# Nanobody variants against hydroxymyristoyl-ACP dehydratase

The target was hydroxymyristoyl-ACP dehydratase from Actinomycetes.

Target sequence: MFDALERAPHSEPVAGGTRVTVRLPVTRAAAQMVGHYPGFPIMPGVLLLDTVRQAAAAAVGTDLALAGIGRARFTRPLLPGDELHLSLLISPAKDGRVAVRAAATRADGLAAAQLSVTLQEVADA

Starting nanobody, numbered sequentially along the chain: EVQLVESGGGLVQPGGSLTLSCAASGFTVGSYDMAWYRQAPGKKRELVAGIGDDGTTYYMDSVKGRFTISRDNAKNSVYLQMNSLRAEDTAVYYCAREEFDWKRVGIKVLSWGQGTLVTVSS

The two are predicted to dock like this:
């Protein structure tokens, strides 16, 4: 669904885990979700959650599945023409579980969302 | 007034175990991220383990599998179970109350305890 969107995510070790940053145009992210959302001018929150999962999986180097949602606060819409700036703090894995806290901002610096999720590493055969 | 009081430090042999306790007052531990840090002589204070307000736990690589952080909301306390202790674990251990800084996407320490000394020596 979502690939690196023409930019590899930057990751760096920090206190509490790994910070990952991603920038992507809202139109491109919405177009990559299962079909377009005609007549729906904003990026859906479920797509933003899946973007977080994909960015975390890319940084961790393994497939991740959503295991839980803690915080999901959406404060401003992300509209066509906006660029999404996504920052994640990915905690180190314990028992195959990874905690991620993410802030989404628009390119103008205004906050759009605050998300926290628990992801589960998908075991390989 | 916010207070964090660590206890349970002491002298222990390599391979031994120790449980640290952090009794909190002036706030509810379940409403904050909480963590243990340690500082060996001449070194920077470093994160050891954390527990989020949602119960999610995390550990530095060198202690994974040996240390376990936990929280007891009824006793307003946080614990660090330390197993398979090594000489390198010798440090003063500090309990910390944390807040997630959503603007910079990072951890901010709001309060520190006074510390409890752990010495791992044969």
């Amino acid at each position: 669904m979502f690939d690196a969107l023409e930019r590899a995510p930057h990751s760096e070790p920090v206190a509490g885990g790994t910070r990952v940053t991603v920038r992507l145009p809202v139109t491109r992210a919405a177009a990559q979700m299962v079909g377009h959302y005609p007549g729906f001018p904003i990026m859906p929150g479920v797509l933003l959650l899946d973007t977080v999962r994909q960015a975390a999986a890319a940084a961790v180097g393994t497939d991740l599945a959503l295991a839980g949602i803690g915080r999901a606060r959406f404060t401003r819409p992300l509209l066509p023409g906006d660029e999404l700036h996504l920052s994640l703090l990915i905690s180190p894995a314990k028992d195959g579980r990874v905690a991620v806290r993410a802030a989404a901002t628009r390119a103008d610096g205004l906050a759009a969302a605050q998300l926290s999720v628990t992801l589960q590493e998908v075991a390989d055969a | 007034e916010v207070q964090l009081v660590e206890s349970g430090g002491g002298l222990v042999q390599p391979g031994g175990s120790l449980t640290l306790s952090c009794a909190a007052s002036g706030f509810t531990v379940g409403s904050y991220d909480m963590a243990w840090y340690r500082q060996a002589p001449g070194k920077k204070r470093e994160l050891v383990a954390g527990i989020g307000d949602d119960g999610t736990t995390y550990y530095m690589d060198s202690v994974k599998g040996r240390f376990t952080i936990s929280r007891d909301n009824a006793k307003n306390s946080v614990y660090l179970q330390m197993n398979s202790l090594r000489a390198e674990d010798t440090a003063v251990y500090y309990c910390a109350r944390e807040e997630f800084d959503w603007k910079r996407v990072g951890i901010k320490v709001l309060s520190w305890g006074q510390g409890t000394l752990v010495t791992v020596s044969s």

None of these binders was made or assayed; all structures and binding effects were predicted.

## 1. p.Gly106Glu

According to the structural model, p.Gly106Glu greatly increased binding. In the binder's CDR3, Gly106 had only grazed target Arg19, whereas glutamate formed a salt bridge with it. Binder Tyr59 also gained a backbone-to-backbone hydrogen bond with target Pro92, and binder Thr68 a hydrogen bond to target Lys94, while binder Tyr58 lost contact with target Gly16. The new charge pair was the likeliest source of the gain. This candidate became the current lead, and Glu106 was carried forward.

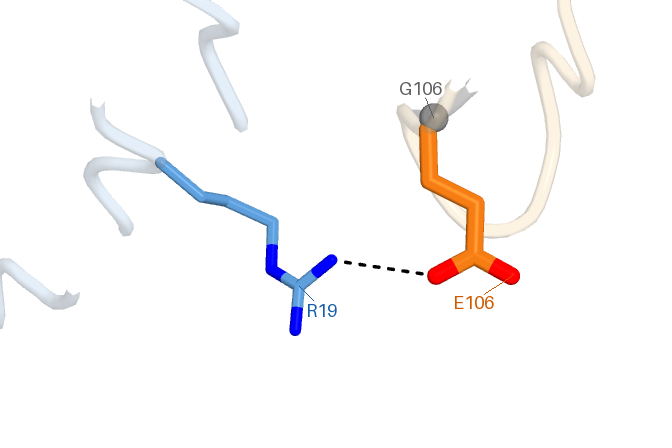
Close-up of p.Gly106Glu, with the old residue in gray, the new side chain in orange and target Arg19 in blue. Only one of the repeated predictions is pictured each time, with dashes for its possible hydrogen bonds; the text goes by what most predictions agree on, which may be fewer bonds.

## 2. p.Thr56Phe

The p.Thr56Phe variant seemed, in the prediction, to bind about as strongly as the current lead. Thr56 in CDR2 had lightly touched target Ala99 and Thr118. Phenylalanine lay against target Arg97, Val98 and Ala99, but the hydrogen bond from binder Thr68 to target Lys94 disappeared. The gain and loss may have offset each other, and Thr56 stayed.

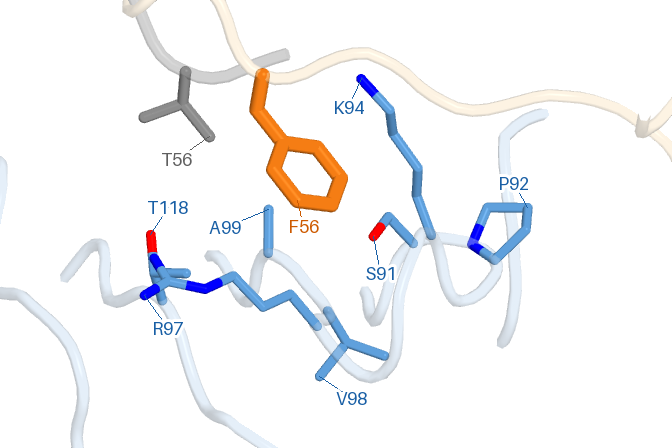
Close-up of p.Thr56Phe, with target residues including Arg97, Val98, Ala99 and Thr118.

## 3. p.Phe100Trp

Once p.Phe100Trp was introduced, the predicted interaction weakened sharply. Phe100 in CDR3 had rested against target Leu89 and Arg101. The tryptophan variant could not be placed reliably on the target, so its contacts were unknown. The larger double ring may have been a poor fit for a space that suited a phenyl group. The mutation was dropped.

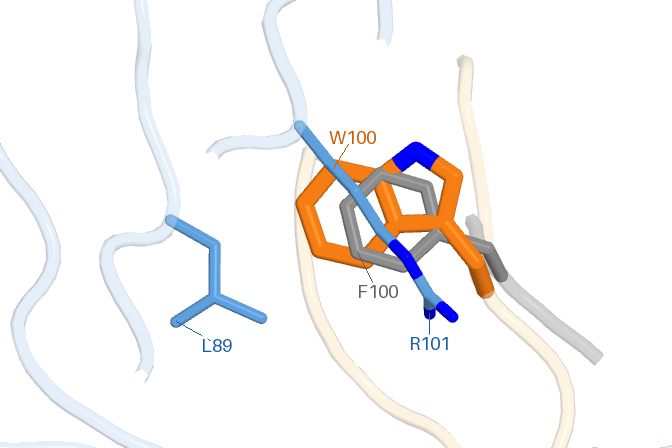
Close-up of p.Phe100Trp beside target Leu89 and Arg101.

## 4. p.Tyr59Gly

In the structural model, p.Tyr59Gly left binding essentially unaffected. Tyr59 in CDR2 had leaned on target Lys94 while its backbone hydrogen-bonded to that of target Pro92. Glycine lost the Lys94 contact but kept the backbone bond, which suggested that the aromatic ring contributed little. The current lead was unchanged.

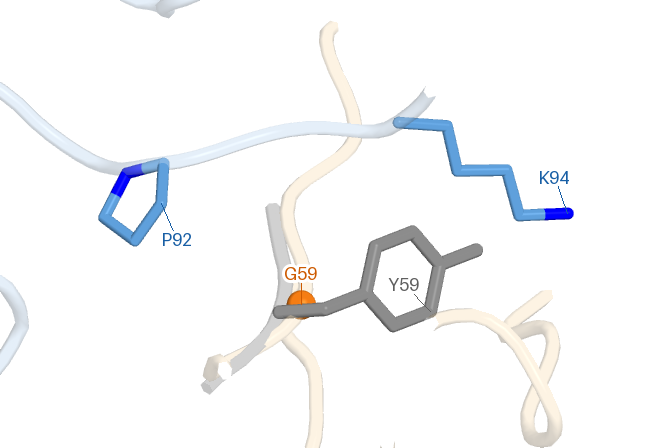
Close-up of p.Tyr59Gly beside target Pro92 and Lys94.

## 5. p.Ile107Pro

As modelled, the p.Ile107Pro variant appeared to bind about as well as the current lead. Ile107 in CDR3 had made hydrophobic contact with target Leu89, which proline only brushed. Meanwhile, the backbone of binder Val105 gained a hydrogen bond to target Arg19. Either that bond compensated or the isoleucine contact was of minor value. Ile107 was retained.

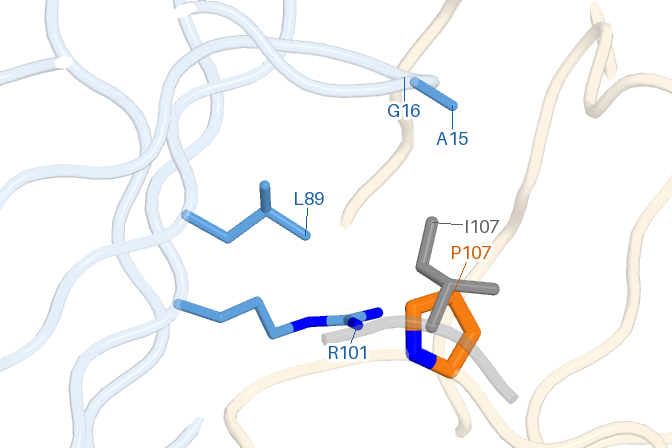
Close-up of p.Ile107Pro with target Ala15, Gly16, Leu89 and Arg101.

## 6. p.Tyr32Asn

With p.Tyr32Asn in place, the computed interaction persisted much as before. Neither tyrosine nor asparagine at this CDR1 position kept a consistent contact with the target, which probably explained why a small amide could replace a large ring. The mutation was not carried forward.

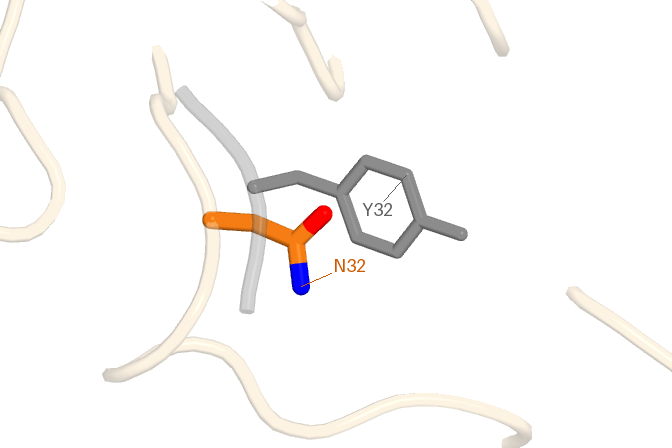
Close-up of p.Tyr32Asn, with no target residue near enough to be drawn.

## 7. p.Trp102His

According to the model, p.Trp102His greatly decreased binding. Trp102 in CDR3 had covered a broad patch formed by target Arg71, Arg101, Ala102, Gln114 and Leu115. With histidine, no dependable arrangement of the complex emerged. An indole offers a wide, electron-rich face that suits arginine neighbours, and the smaller, more polar imidazole probably could not replace it. Trp102 stayed.

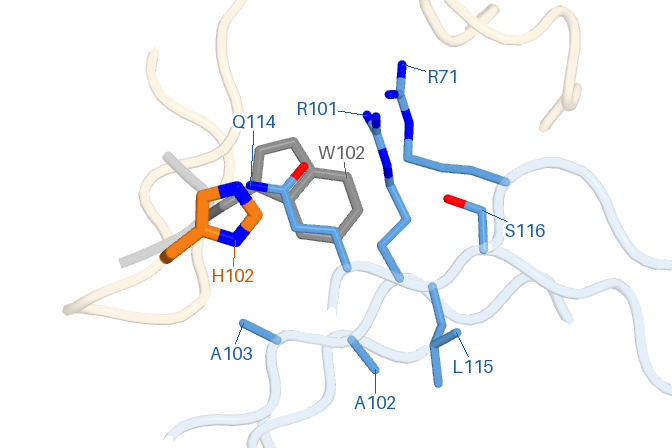
Close-up of p.Trp102His, with target residues including Arg71, Arg101, Gln114 and Leu115.

## 8. p.Gly30Ser

The p.Gly30Ser variant seemed to match the current lead in predicted binding. Gly30 in CDR1 had no lasting contact with the target, and serine made none either. The added hydroxyl apparently had no partner across the interface, and the current lead stood.

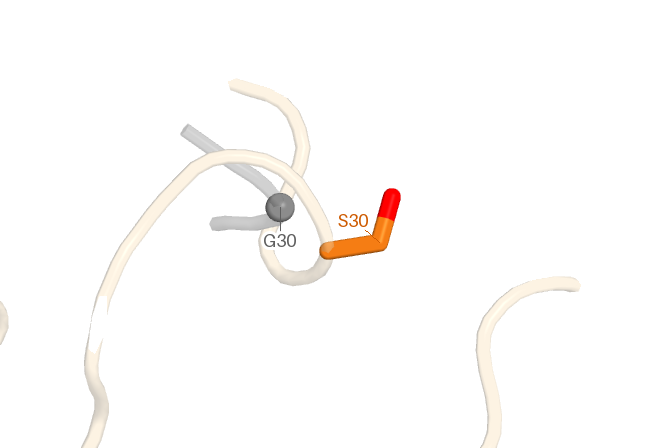
Close-up of p.Gly30Ser, with no target residue close enough to appear.

## 9. p.Phe100Leu

Once p.Phe100Leu was made, the modelled interaction became far weaker. The CDR3 phenylalanine had lain against target Leu89 and Arg101, but the leucine variant gave no trustworthy binding geometry. Leucine is hydrophobic yet lacks a flat aromatic face. Together with the tryptophan result, this suggested that both the size and the shape of the phenyl ring mattered. Phe100 was kept.

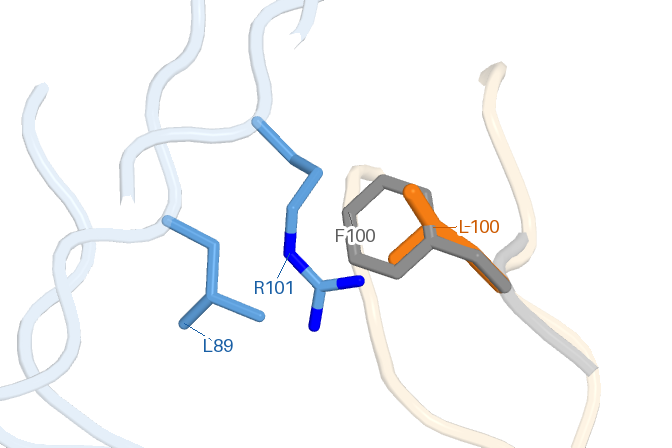
Close-up of p.Phe100Leu beside target Leu89 and Arg101.

## 10. p.Val105Ser

The structural model indicated that p.Val105Ser decreased binding. Val105 in CDR3 had sat against the target strand at Ser87, Leu88 and Leu89. Serine touched target Arg19 and Ser87 and hydrogen-bonded to both the backbone and side chain of Ser87, while binder Trp102 gained contact with target Ala103. The leucine contacts were lost, however. Because polar groups must give up water to bond at an interface, the new bonds may not have repaid the lost nonpolar packing. The candidate was set aside.

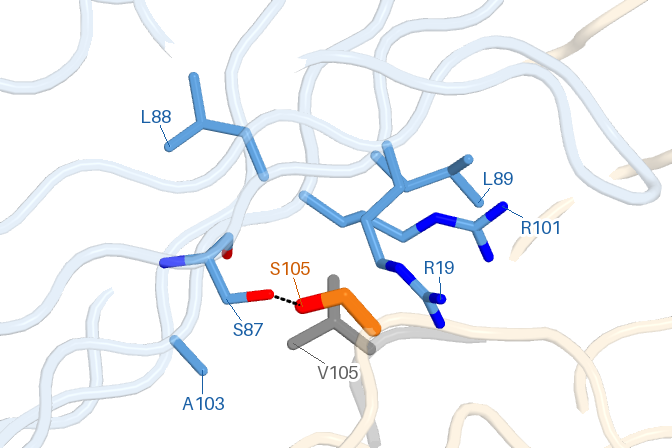
Close-up of p.Val105Ser, with target residues including Arg19, Ser87, Leu88 and Leu89.

## 11. p.Thr56His

The p.Thr56His variant appeared, by prediction, to bind about as strongly as the current lead. Where the CDR2 threonine had skimmed target Ala99 and Thr118, histidine rested on Ala99 and hydrogen-bonded to target Ser91.

Nearby contacts were rearranged. Binder Thr57 and Lys64 gained hydrogen bonds to target Lys94 and the target Ala93 backbone, respectively, and binder Tyr58 met target Pro92. The bonds from binder Tyr59 to target Pro92 and from binder Thr68 to target Lys94 were lost. This looked like an even exchange, and the mutation was not adopted.

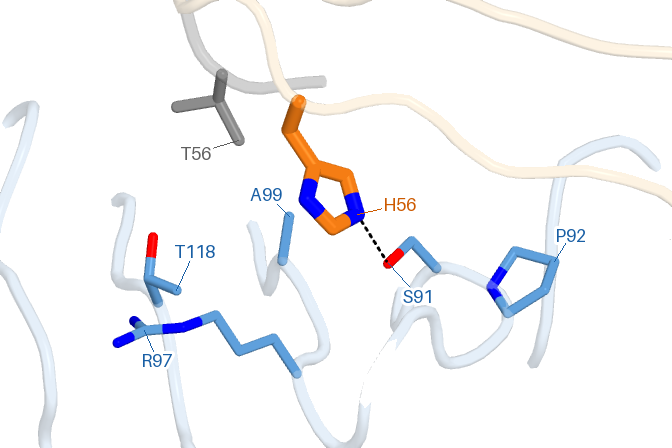
Close-up of p.Thr56His, with target residues including Ser91, Pro92, Ala99 and Thr118.

## 12. p.Val105Ala

After p.Val105Ala was introduced, the predicted interaction weakened. Alanine at this CDR3 position still touched target Ser87 and Leu88 but no longer reached Leu89. Serine had lost that contact too, supporting the inference that valine's branched side chain supplied useful hydrophobic contact with target Leu89. Val105 remained.

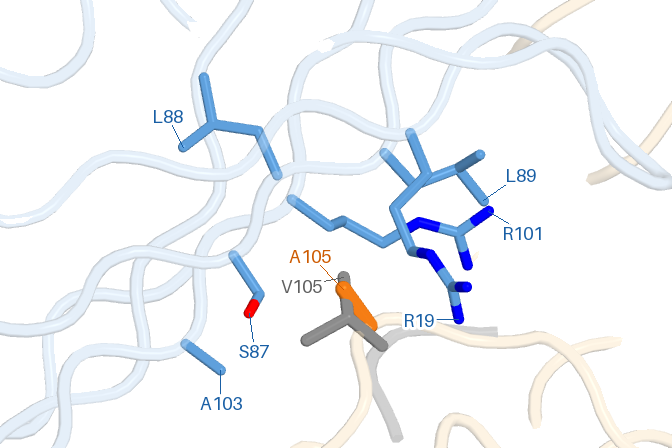
Close-up of p.Val105Ala, with target residues including Ser87, Leu88 and Leu89.

## 13. p.Val105Tyr

According to the structural model, p.Val105Tyr severely decreased binding. Valine had fitted against target Ser87, Leu88 and Leu89, whereas the tyrosine variant had no reliably defined position on the target. Crowding by the large ring was a plausible cause. Since smaller residues had also fared worse, this CDR3 site seemed to suit a nonpolar group of about valine's size. The current lead was kept.

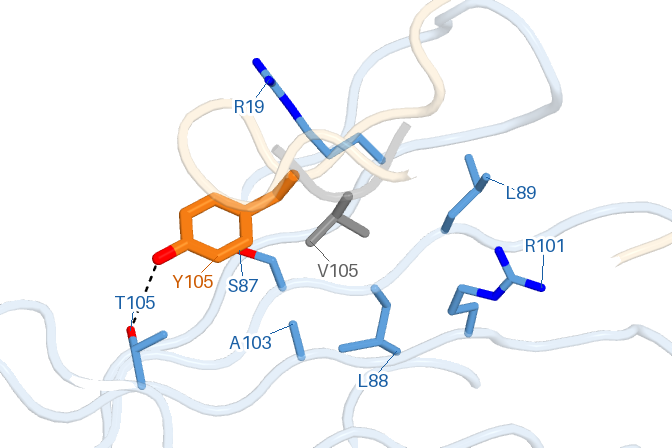
Close-up of p.Val105Tyr, with target residues including Ser87, Leu88, Leu89 and Ala103.

## 14. p.Tyr59Lys

In the model, the p.Tyr59Lys variant seemed to bind less strongly than the current lead. Lysine at this CDR2 position held no stable contact, losing both the packing against target Lys94 and the backbone bond to target Pro92. Binder Thr68 also lost its bond to Lys94. Glycine had been tolerated, so removal of the ring was an unlikely explanation. A positive charge near target Lys94 may instead have pushed the segments apart. The mutation was discarded.

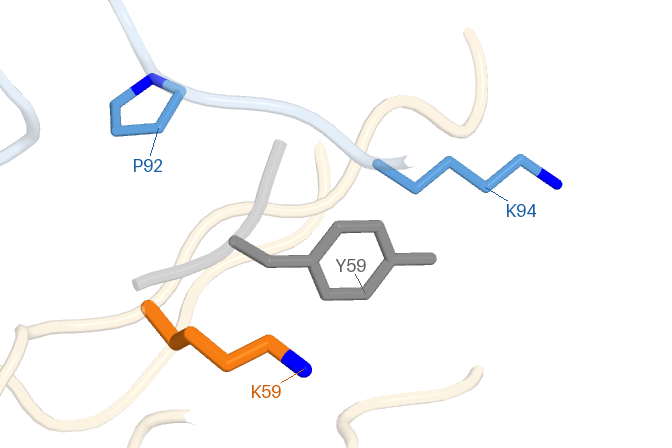
Close-up of p.Tyr59Lys beside target Pro92 and Lys94.

## 15. p.Trp102Met

Once p.Trp102Met was introduced, the computed interaction weakened greatly. The CDR3 tryptophan had spanned the patch around target Arg71, Arg101 and Leu115, and the methionine complex was too uncertain for contacts to be assigned. A flexible hydrophobic chain was apparently no substitute for a broad, rigid ring. Trp102 was retained.

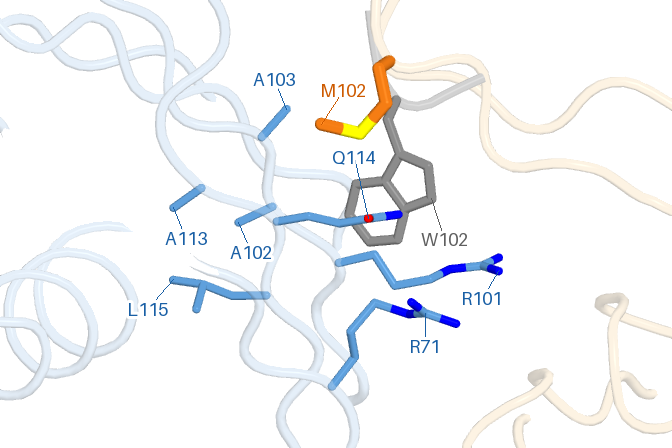
Close-up of p.Trp102Met, with target residues including Arg71, Arg101, Gln114 and Leu115.

## 16. p.Trp102Val

The model indicated that p.Trp102Val sharply decreased binding. No convincing bound structure was obtained, and the short valine probably could not reach from target Arg71 and Arg101 to Gln114 and Leu115 as tryptophan had. Like histidine and methionine, it offered much less surface at this CDR3 position. The current lead stayed as it was.

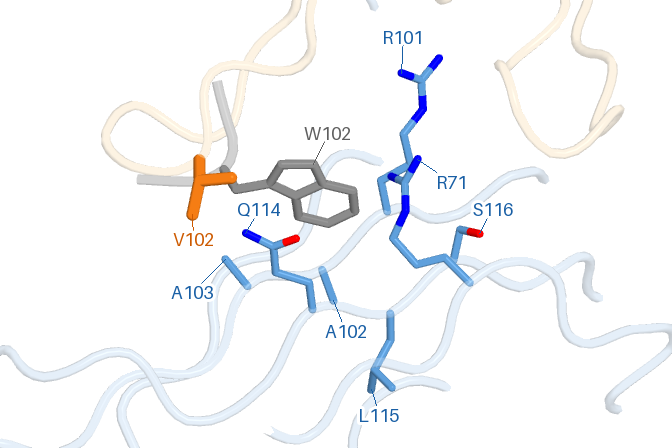
Close-up of p.Trp102Val, with target residues including Arg71, Arg101, Gln114 and Leu115.

## 17. p.Thr56Ile

The p.Thr56Ile variant seemed, in the prediction, to bind far more strongly than the current lead. Threonine's glancing contacts with target Ala99 and Thr118 gave way to isoleucine packed against target Gly70, Ser116 and Val117. In the binder's framework, Met60 gained contact with target Gly16, Asp61 met target Pro92, and the Phe67 backbone hydrogen-bonded to target Lys94.

Isoleucine keeps threonine's branching but replaces its hydroxyl with an ethyl group. That shape may have seated CDR2 on a patch that phenylalanine and histidine had not engaged, although the direct packing and the framework contacts could not be weighed separately. This candidate became the current lead.

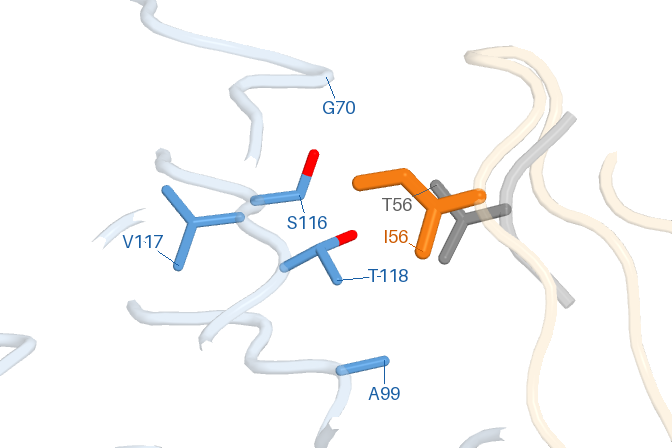
Close-up of p.Thr56Ile with target Gly70, Ala99, Ser116, Val117 and Thr118.

## Overall result

The best candidate carried p.Thr56Ile and p.Gly106Glu. It was predicted to bind far better than the starting nanobody, and its interface was modelled with confidence.

Final sequence: EVQLVESGGGLVQPGGSLTLSCAASGFTVGSYDMAWYRQAPGKKRELVAGIGDDGITYYMDSVKGRFTISRDNAKNSVYLQMNSLRAEDTAVYYCAREEFDWKRVEIKVLSWGQGTLVTVSS

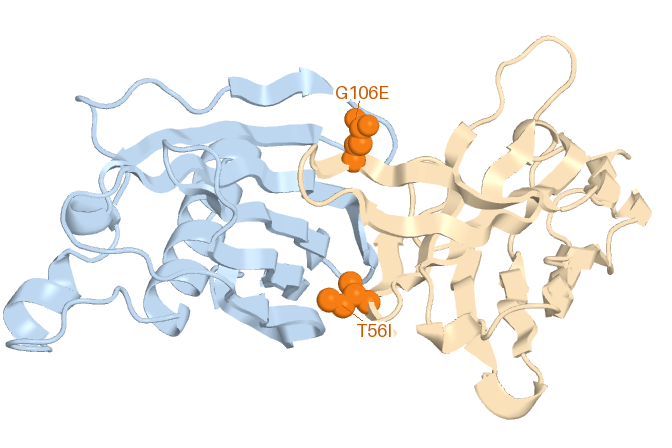
The whole final complex, with the target in pale blue, the binder in pale orange and the side chains changed by p.Thr56Ile and p.Gly106Glu as orange spheres.

## What the predictions favored for this target

The predictions favored a closely fitted CDR3 lying against the target's strands. It needed the broad indole of Trp102 beside target Arg71 and Arg101, the phenyl ring of Phe100 against target Leu89 and Arg101, and the compact, nonpolar Val105 over target Ser87 to Leu89. Around this core, the predictions favored an acidic side chain at binder position 106 to pair with target Arg19, and a branched aliphatic one at position 56 to meet target Gly70, Ser116 and Val117.

In the final model, binder Asp33 and Asp53 also formed salt bridges with target Arg101 and Arg71, respectively, though neither aspartate was varied. Binder positions 30, 32 and 107 each tolerated the substitution tried, and position 59 seemed to matter more for its backbone bond than for its ring.

The predictions argued against resizing the aromatic residues at binder positions 100 and 102, putting a smaller, polar or bulky residue at 105, and placing a positive charge at 59, next to target Lys94.